Client: What is the target, and where does the binder sit?

Consultant: It is a DUF2945 domain-containing protein from an Alphaproteobacteria bacterium. The site is mostly strands, with a little loop and helix.

Client: The target sequence is: MAKSLHLHAPGTPVSWRWGSATAHGVIESVHTESITITSKGTQVTRHGKPHNPAYLIVQPHHAHKVLKLHSEVSETP

The starting nanobody is: QVQLVESGGGLVQAGGSLTLSCVASGRTSSILIMGWFRQAPGKEREFVAAIILIVGSTNYADSVKGRFTISRDDAKNTVYLQMNSLKPEETAVYYCAAVTPSSSRSPASPYNYWGQGTQVTVSS

Structure prediction before any mutation:
Amino acid sequence: MAKSLHLHAPGTPVSWRWGSATAHGVIESVHTESITITSKGTQVTRHGKPHNPAYLIVQPHHAHKVLKLHSEVSETP
Amino acid sequence: QVQLVESGGGLVQAGGSLTLSCVASGRTSSILIMGWFRQAPGKEREFVAAIILIVGSTNYADSVKGRFTISRDDAKNTVYLQMNSLKPEETAVYYCAAVTPSSSRSPASPYNYWGQGTQVTVSS
């Protein structure tokens, strides 16, 4: 399946590969600059750009946020 | 900015049913996810169910899947939790919670608004 070229808006459900599994979440915010968060006590950085932004993602049943680039996610059908 | 008020809690026999309601007010258009959590005495608060408002898709904890249903009435800014086939171990305070966009980079939880909770007691 071809990766979407359209940027995702806040509230959009997305998925990404996590080992042999697929993880799911919801975009909270979109960042076209470098952004760093602390997740599970570890700092995670993504360098967002206008054409490949970083998404701050919420998983409804998890107590932490996830940070992924546009190129790392797919829109969940 | 967002206020959440739960209702519908009470005493119910094991195997029975109960519907919880959560009315949202304030800046409700900013809400991305509405969820239900529960906390029994001496235990950590645990996820029960959530609805992703823009698409209407739902998520459930494995322990409640098939028995609980989350739904919404957008006209009333209200989210419901229908609880069927209730078990005594589901006795807890049930909380409504909401995710809105936040500047927090080190959140304890992505849910940044919480209701006061409603007690559910399931007797044997």

Consultant: Numbering runs sequentially along each chain, not by an antibody scheme. No binder here has been made or tested; all structures and binding effects are predictions.

Client: Binder Arg105 packs against target Ile35 and Ile37, and its backbone bonds to Thr38. Glycine in its place: gain, loss, or wash?

Consultant: A predicted loss, with no reliable pose. Glycine probably sacrifices the packing and loosens CDR3.

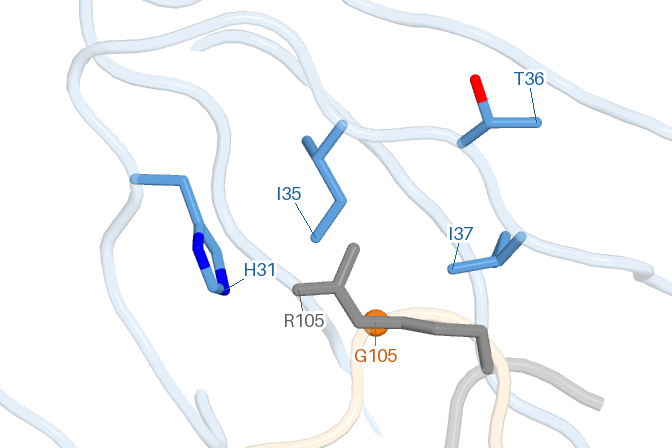
Glycine in place of Arg105 near target Ile35 and Ile37, with the old side chain gray, new residue orange and target blue. Each close-up shows one of several predicted models, with close polar atoms joined by dashes; the text follows the consensus of the predictions, so the two can differ.

Client: Ile52 touches target Val26, Asn59 touches Pro60, and Ser104 grazes Lys65. Is binding better or worse with phenylalanine, proline and leucine in their respective places?

Consultant: Worse, the prediction says. The pose is uncertain, so contacts cannot identify a culprit.

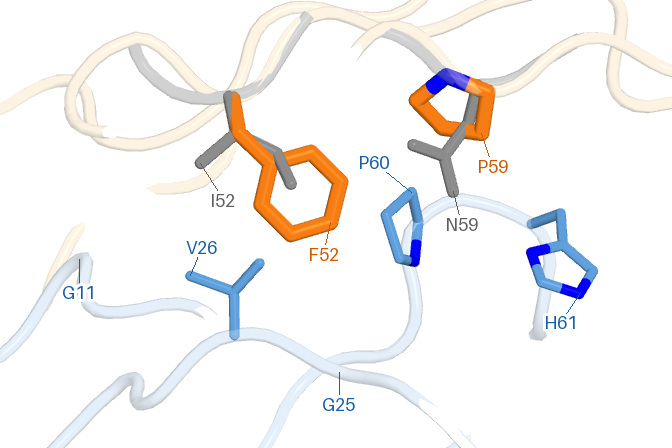
Phenylalanine 52 and proline 59, overlaid on the earlier pose, near target Val26 and Pro60.

Client: Ile33 and Ile52 rest on target Val26; Pro101 brushes Glu28. Which way do valines in place of both isoleucines, plus phenylalanine in place of Pro101, push binding?

Consultant: Sharply downward in the model, with no dependable placement. Shorter side chains may cover Val26 poorly, or the loop may need its proline.

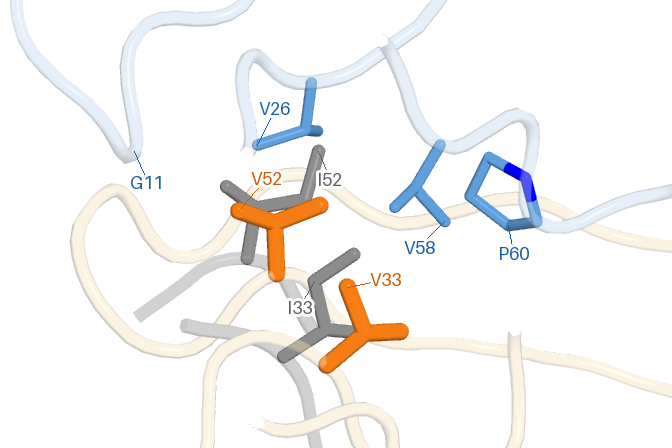
Valines in place of Ile33 and Ile52 near target Val26.

Client: Categorise isoleucine in place of Leu32, threonine in place of Val55 and valine in place of Thr100. The originals meet target Glu28, Pro13 and, faintly, Glu28.

Consultant: Predicted affinity-neutral, so the baseline stays. Those contacts persist, while Ile32 adds target Gly11 and Pro101 settles against Glu28, without evident benefit.

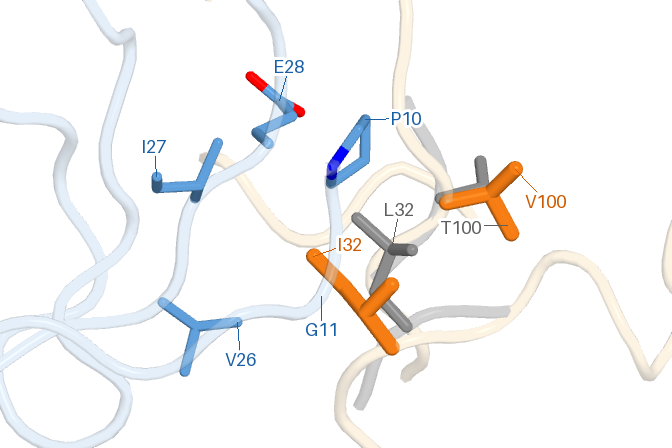
Isoleucine 32 and valine 100 near target Gly11 and Glu28.

Client: Ile54 packs against target Gly11. Suppose lysine replaces it. Would the binder be poorer?

Consultant: No, it is predicted to be better, and becomes the baseline. Lys54 keeps Gly11 and hydrogen-bonds to target Thr12, suggesting this edge suits a long side chain with a polar tip.

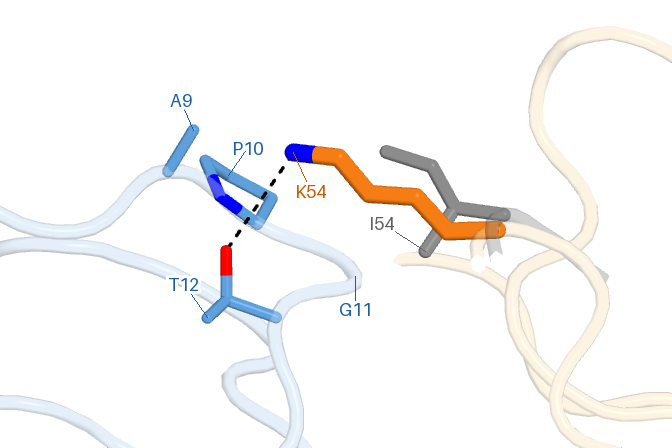
Lysine in place of Ile54 beside target Gly11 and Thr12.

Client: Try serine in place of that Lys54, valine in place of Ile52 on target Val26, and glycine in place of Ala108, which skims Ala63. Gain, loss, or wash?

Consultant: A computed loss. Val52 retains Val26, but Ser54 bonds to Gly11's backbone instead of Thr12, and binder Ser106 releases target Thr38. Either lost link could matter.

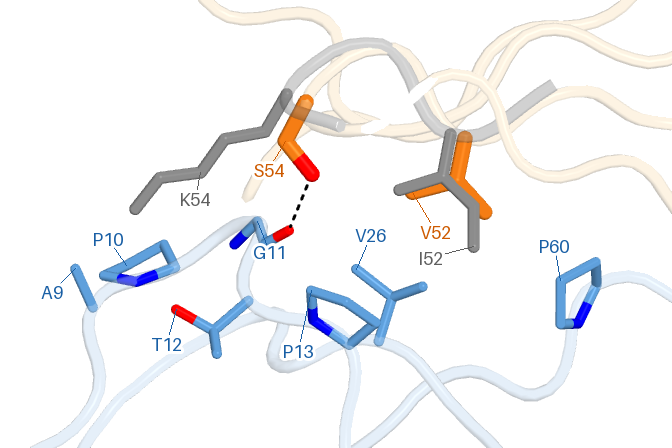
Serine 54 and valine 52 near target Gly11, Thr12 and Val26.

Client: Leu32 packs on target Glu28, Ser102 makes a backbone bond to it, and Ser109 grazes Ala63. Better or worse with isoleucine, asparagine and isoleucine, respectively?

Consultant: Better, by prediction; all three enter the baseline. Ile32 adds target Gly11, Ile109 brushes Lys65, and Asn102 keeps Glu28 while bonding to Lys65. That bridge may help, though this variant cannot isolate it.

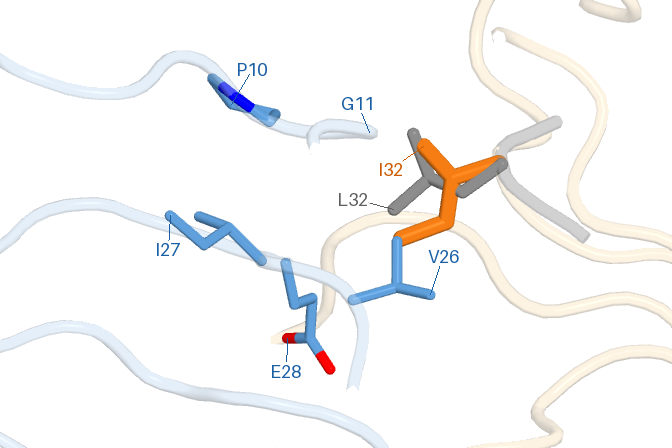
Isoleucine in place of Leu32 near target Gly11 and Glu28.

Client: Lys54 bonds to target Thr12, Asn59 touches Pro60, and Ala108 now meets Ile37, Thr38 and Lys65. Where do arginine at 54 and leucines at 59 and 108 push binding?

Consultant: Downward, as modelled. Leu59 keeps Pro60, but Arg54 misses Thr12, and Leu108 only skims Ala63 and His64. Bonds to Thr38 vanish, perhaps because leucine crowds the loop away.

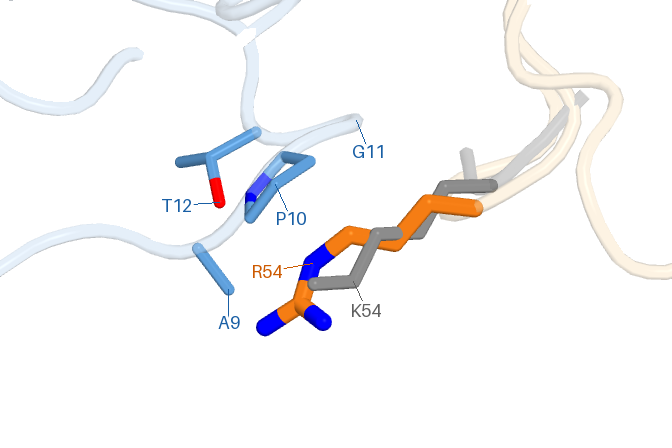
Arginine in place of Lys54 near target Gly11 and Thr12.

Client: Categorise asparagine in place of Ser106, which hydrogen-bonds to target Thr38.

Consultant: Strongly affinity-reducing, in the prediction. Asn106 hardly reaches Thr38, binder Ser104 loses target Lys65, and Arg105 leaves Ile37. The larger side chain seems to unsettle its neighbours.

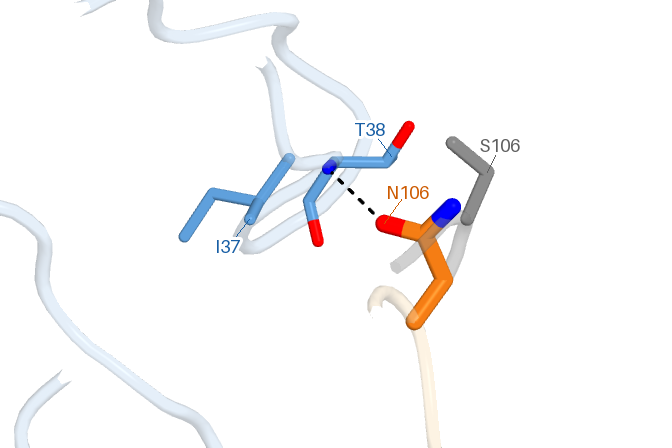
Asparagine in place of Ser106 near target Ile37 and Thr38.

Client: Pro101 touches target Glu28, Ser104's backbone bonds to Lys65, and Pro110 nestles among Val58, Ala63, His64 and Lys65. Suppose they become asparagine, glutamate and serine. A poorer binder?

Consultant: Yes, predicted to be far poorer, with no trustworthy pose. Removing both prolines plausibly costs loop stiffness and packing.

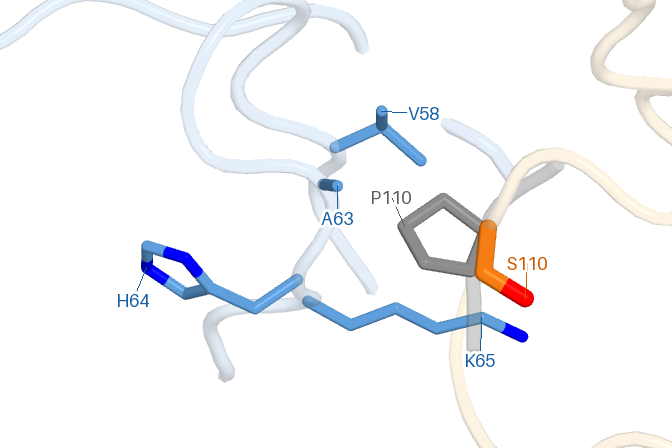
Serine in place of Pro110, overlaid on the earlier pose, near target Val58, Ala63 and Lys65.

Client: Quick check on serine back in place of Asn102, which links target Glu28 and Lys65: gain, loss, or wash?

Consultant: A large predicted loss. The Glu28 backbone bond survives, but Ser102 and Ser104 make no bond to Lys65, and Ser106 loses Thr38. Asparagine's extra reach apparently steadies this loop.

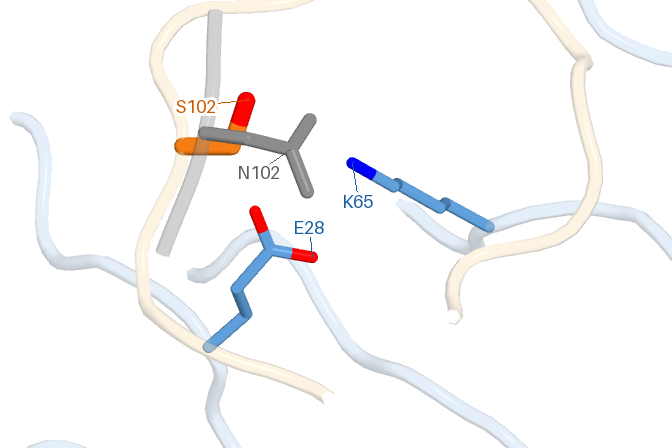
Serine in place of Asn102 near target Glu28 and Lys65.

Client: Ser106 bonds to target Thr38, Pro107 grazes it, and Ala108 meets it along with Ile37 and Lys65. Better or worse with lysine, glutamine and valine, respectively?

Consultant: Much worse, the model suggests. Lys106 and Gln107 find no lasting partner, and Val108 makes only glancing contacts. Bulk here probably keeps the backbones apart.

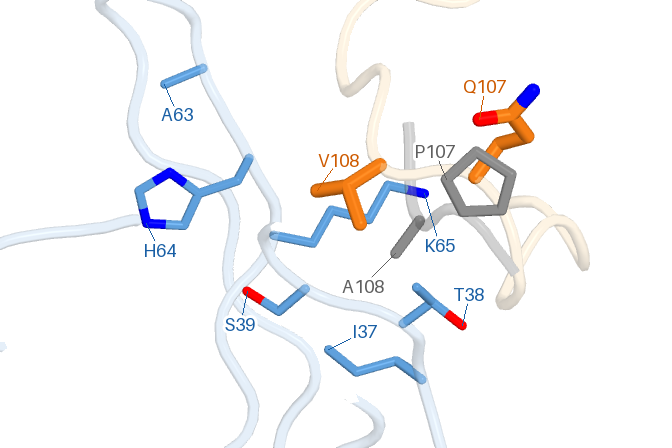
Glutamine 107 and valine 108 near target Thr38 and Lys65.

Client: Asn59 rests on target Pro60, while Pro107 and Ile109 brush Thr38 and Lys65. Which way does binding go with alanine in place of Pro107 and aspartates in place of the others?

Consultant: Upward, as computed, making this the baseline. Asp59 bonds to target His61; Asp109 skims Ala63. Ala107 forms backbone bonds with Thr38 and Lys65 and packs against Ser39 and His64. Unlike proline, alanine has a backbone NH to donate, which may help offset Ser106's lost Thr38 bond, though the credit cannot be divided.

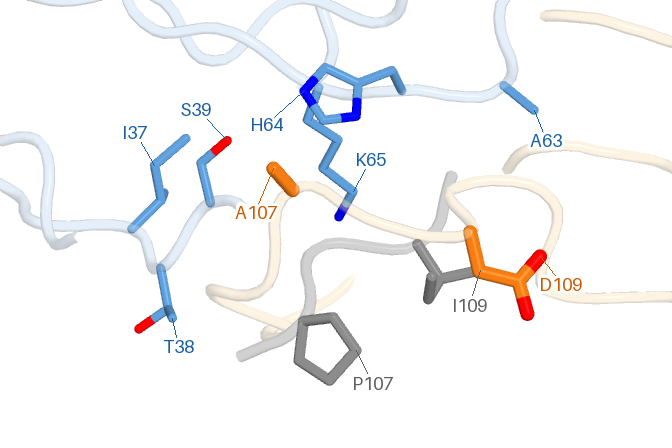
Alanine 107 and aspartate 109, with the old binder overlaid on the new pose, near target Thr38 and Lys65.

Client: Categorise lysine in place of Pro101, threonine in place of Asn102 and glutamine in place of Arg105. The originals hold target Glu28, Lys65 and the Ile35 to Thr38 stretch.

Consultant: Predicted to be heavily affinity-reducing. Lys101 shifts to target Pro10, Thr102 disengages, and Gln105 keeps only Ile35. Ala107 also loses its Thr38 bond, suggesting the loop slips.

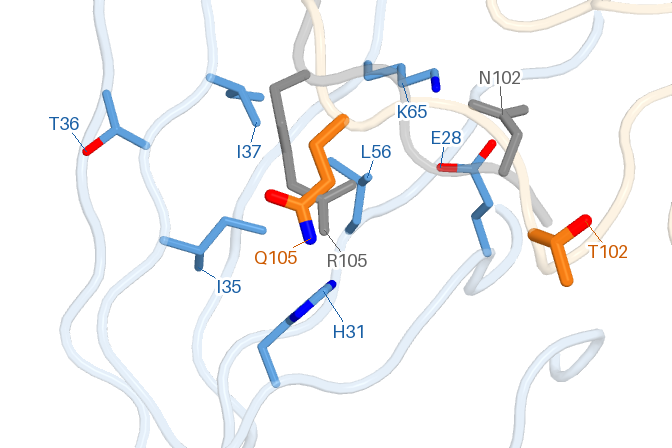
Glutamine 105 and threonine 102 near target Glu28, Ile35, Ile37 and Lys65.

Client: Ala107 pairs with target Thr38 and Lys65; Ser104 grazes Leu56 and Lys65, and Asp109 grazes Ala63. Suppose they become histidine, threonine and alanine, respectively. A poorer binder?

Consultant: Yes, much poorer by prediction. His107 merely leans on Thr38, Thr104 drifts free, Ala109 brushes Lys65, and Asn102 loses Lys65. Histidine may be too large for backbone pairing.

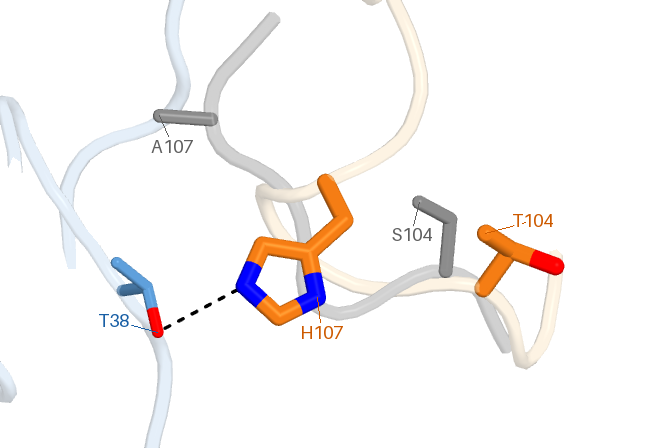
Histidine 107 and threonine 104, with the old binder overlaid on the new pose, near target Thr38.

Client: Glutamate in place of Ile52, which packs against target Val26: gain, loss, or wash?

Consultant: A predicted loss. Glu52 touches both Val26 and Pro13, but these nonpolar neighbours likely leave its charge uncompensated.

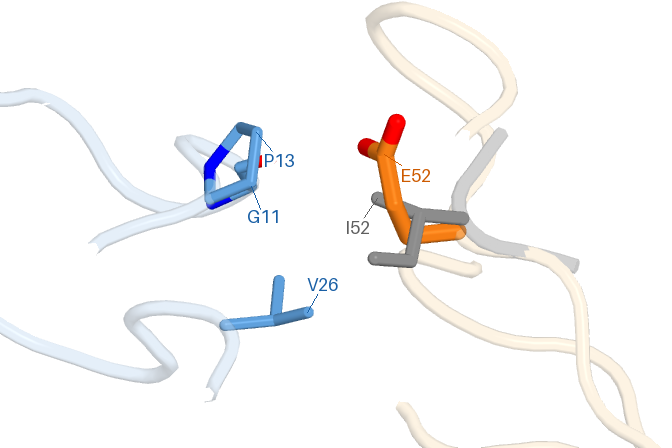
Glutamate in place of Ile52 near target Pro13 and Val26.

Client: Which design comes out best?

Consultant: The one carrying Ile32, Lys54, Asp59, Asn102, Ala107 and Asp109. Its modelled interface is confident, and its predicted binding far exceeds the starting design's.

Its sequence is: QVQLVESGGGLVQAGGSLTLSCVASGRTSSIIIMGWFRQAPGKEREFVAAIILKVGSTDYADSVKGRFTISRDDAKNTVYLQMNSLKPEETAVYYCAAVTPNSSRSAADPYNYWGQGTQVTVSS

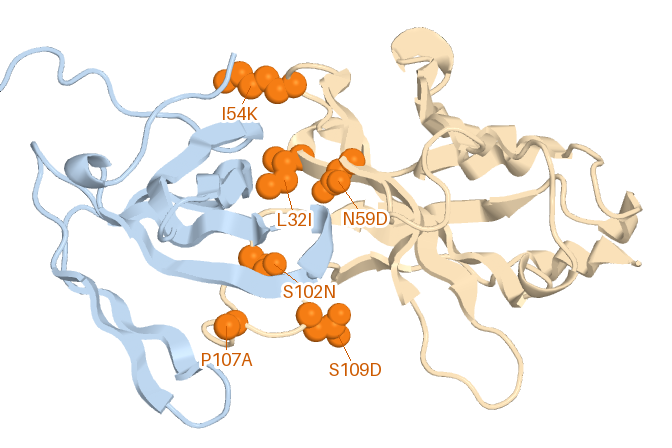
The final complex, with target pale blue, binder pale orange and mutated side chains as orange spheres.

Client: What does this target want from a binder?

Consultant: The predictions favor nonpolar cover for target Val26 and Val58, supplied by binder Ile33, Ile52, Val99 and Pro110. Around that, they favor Lys54 reaching target Thr12, Asn102 bridging Glu28 and Lys65, and Arg105 lying along Ile35 and Ile37. Small residues at binder positions 106 to 108 appear to let the backbone pair with target Thr38. Ala107 and Asp59, which meets target His61, are favored only as part of a combined change.

The predictions argue against negative charge at binder position 52, glycine at 105, serine at 102 and bulk at 106 to 108, and less certainly against replacing Pro101 or Pro110.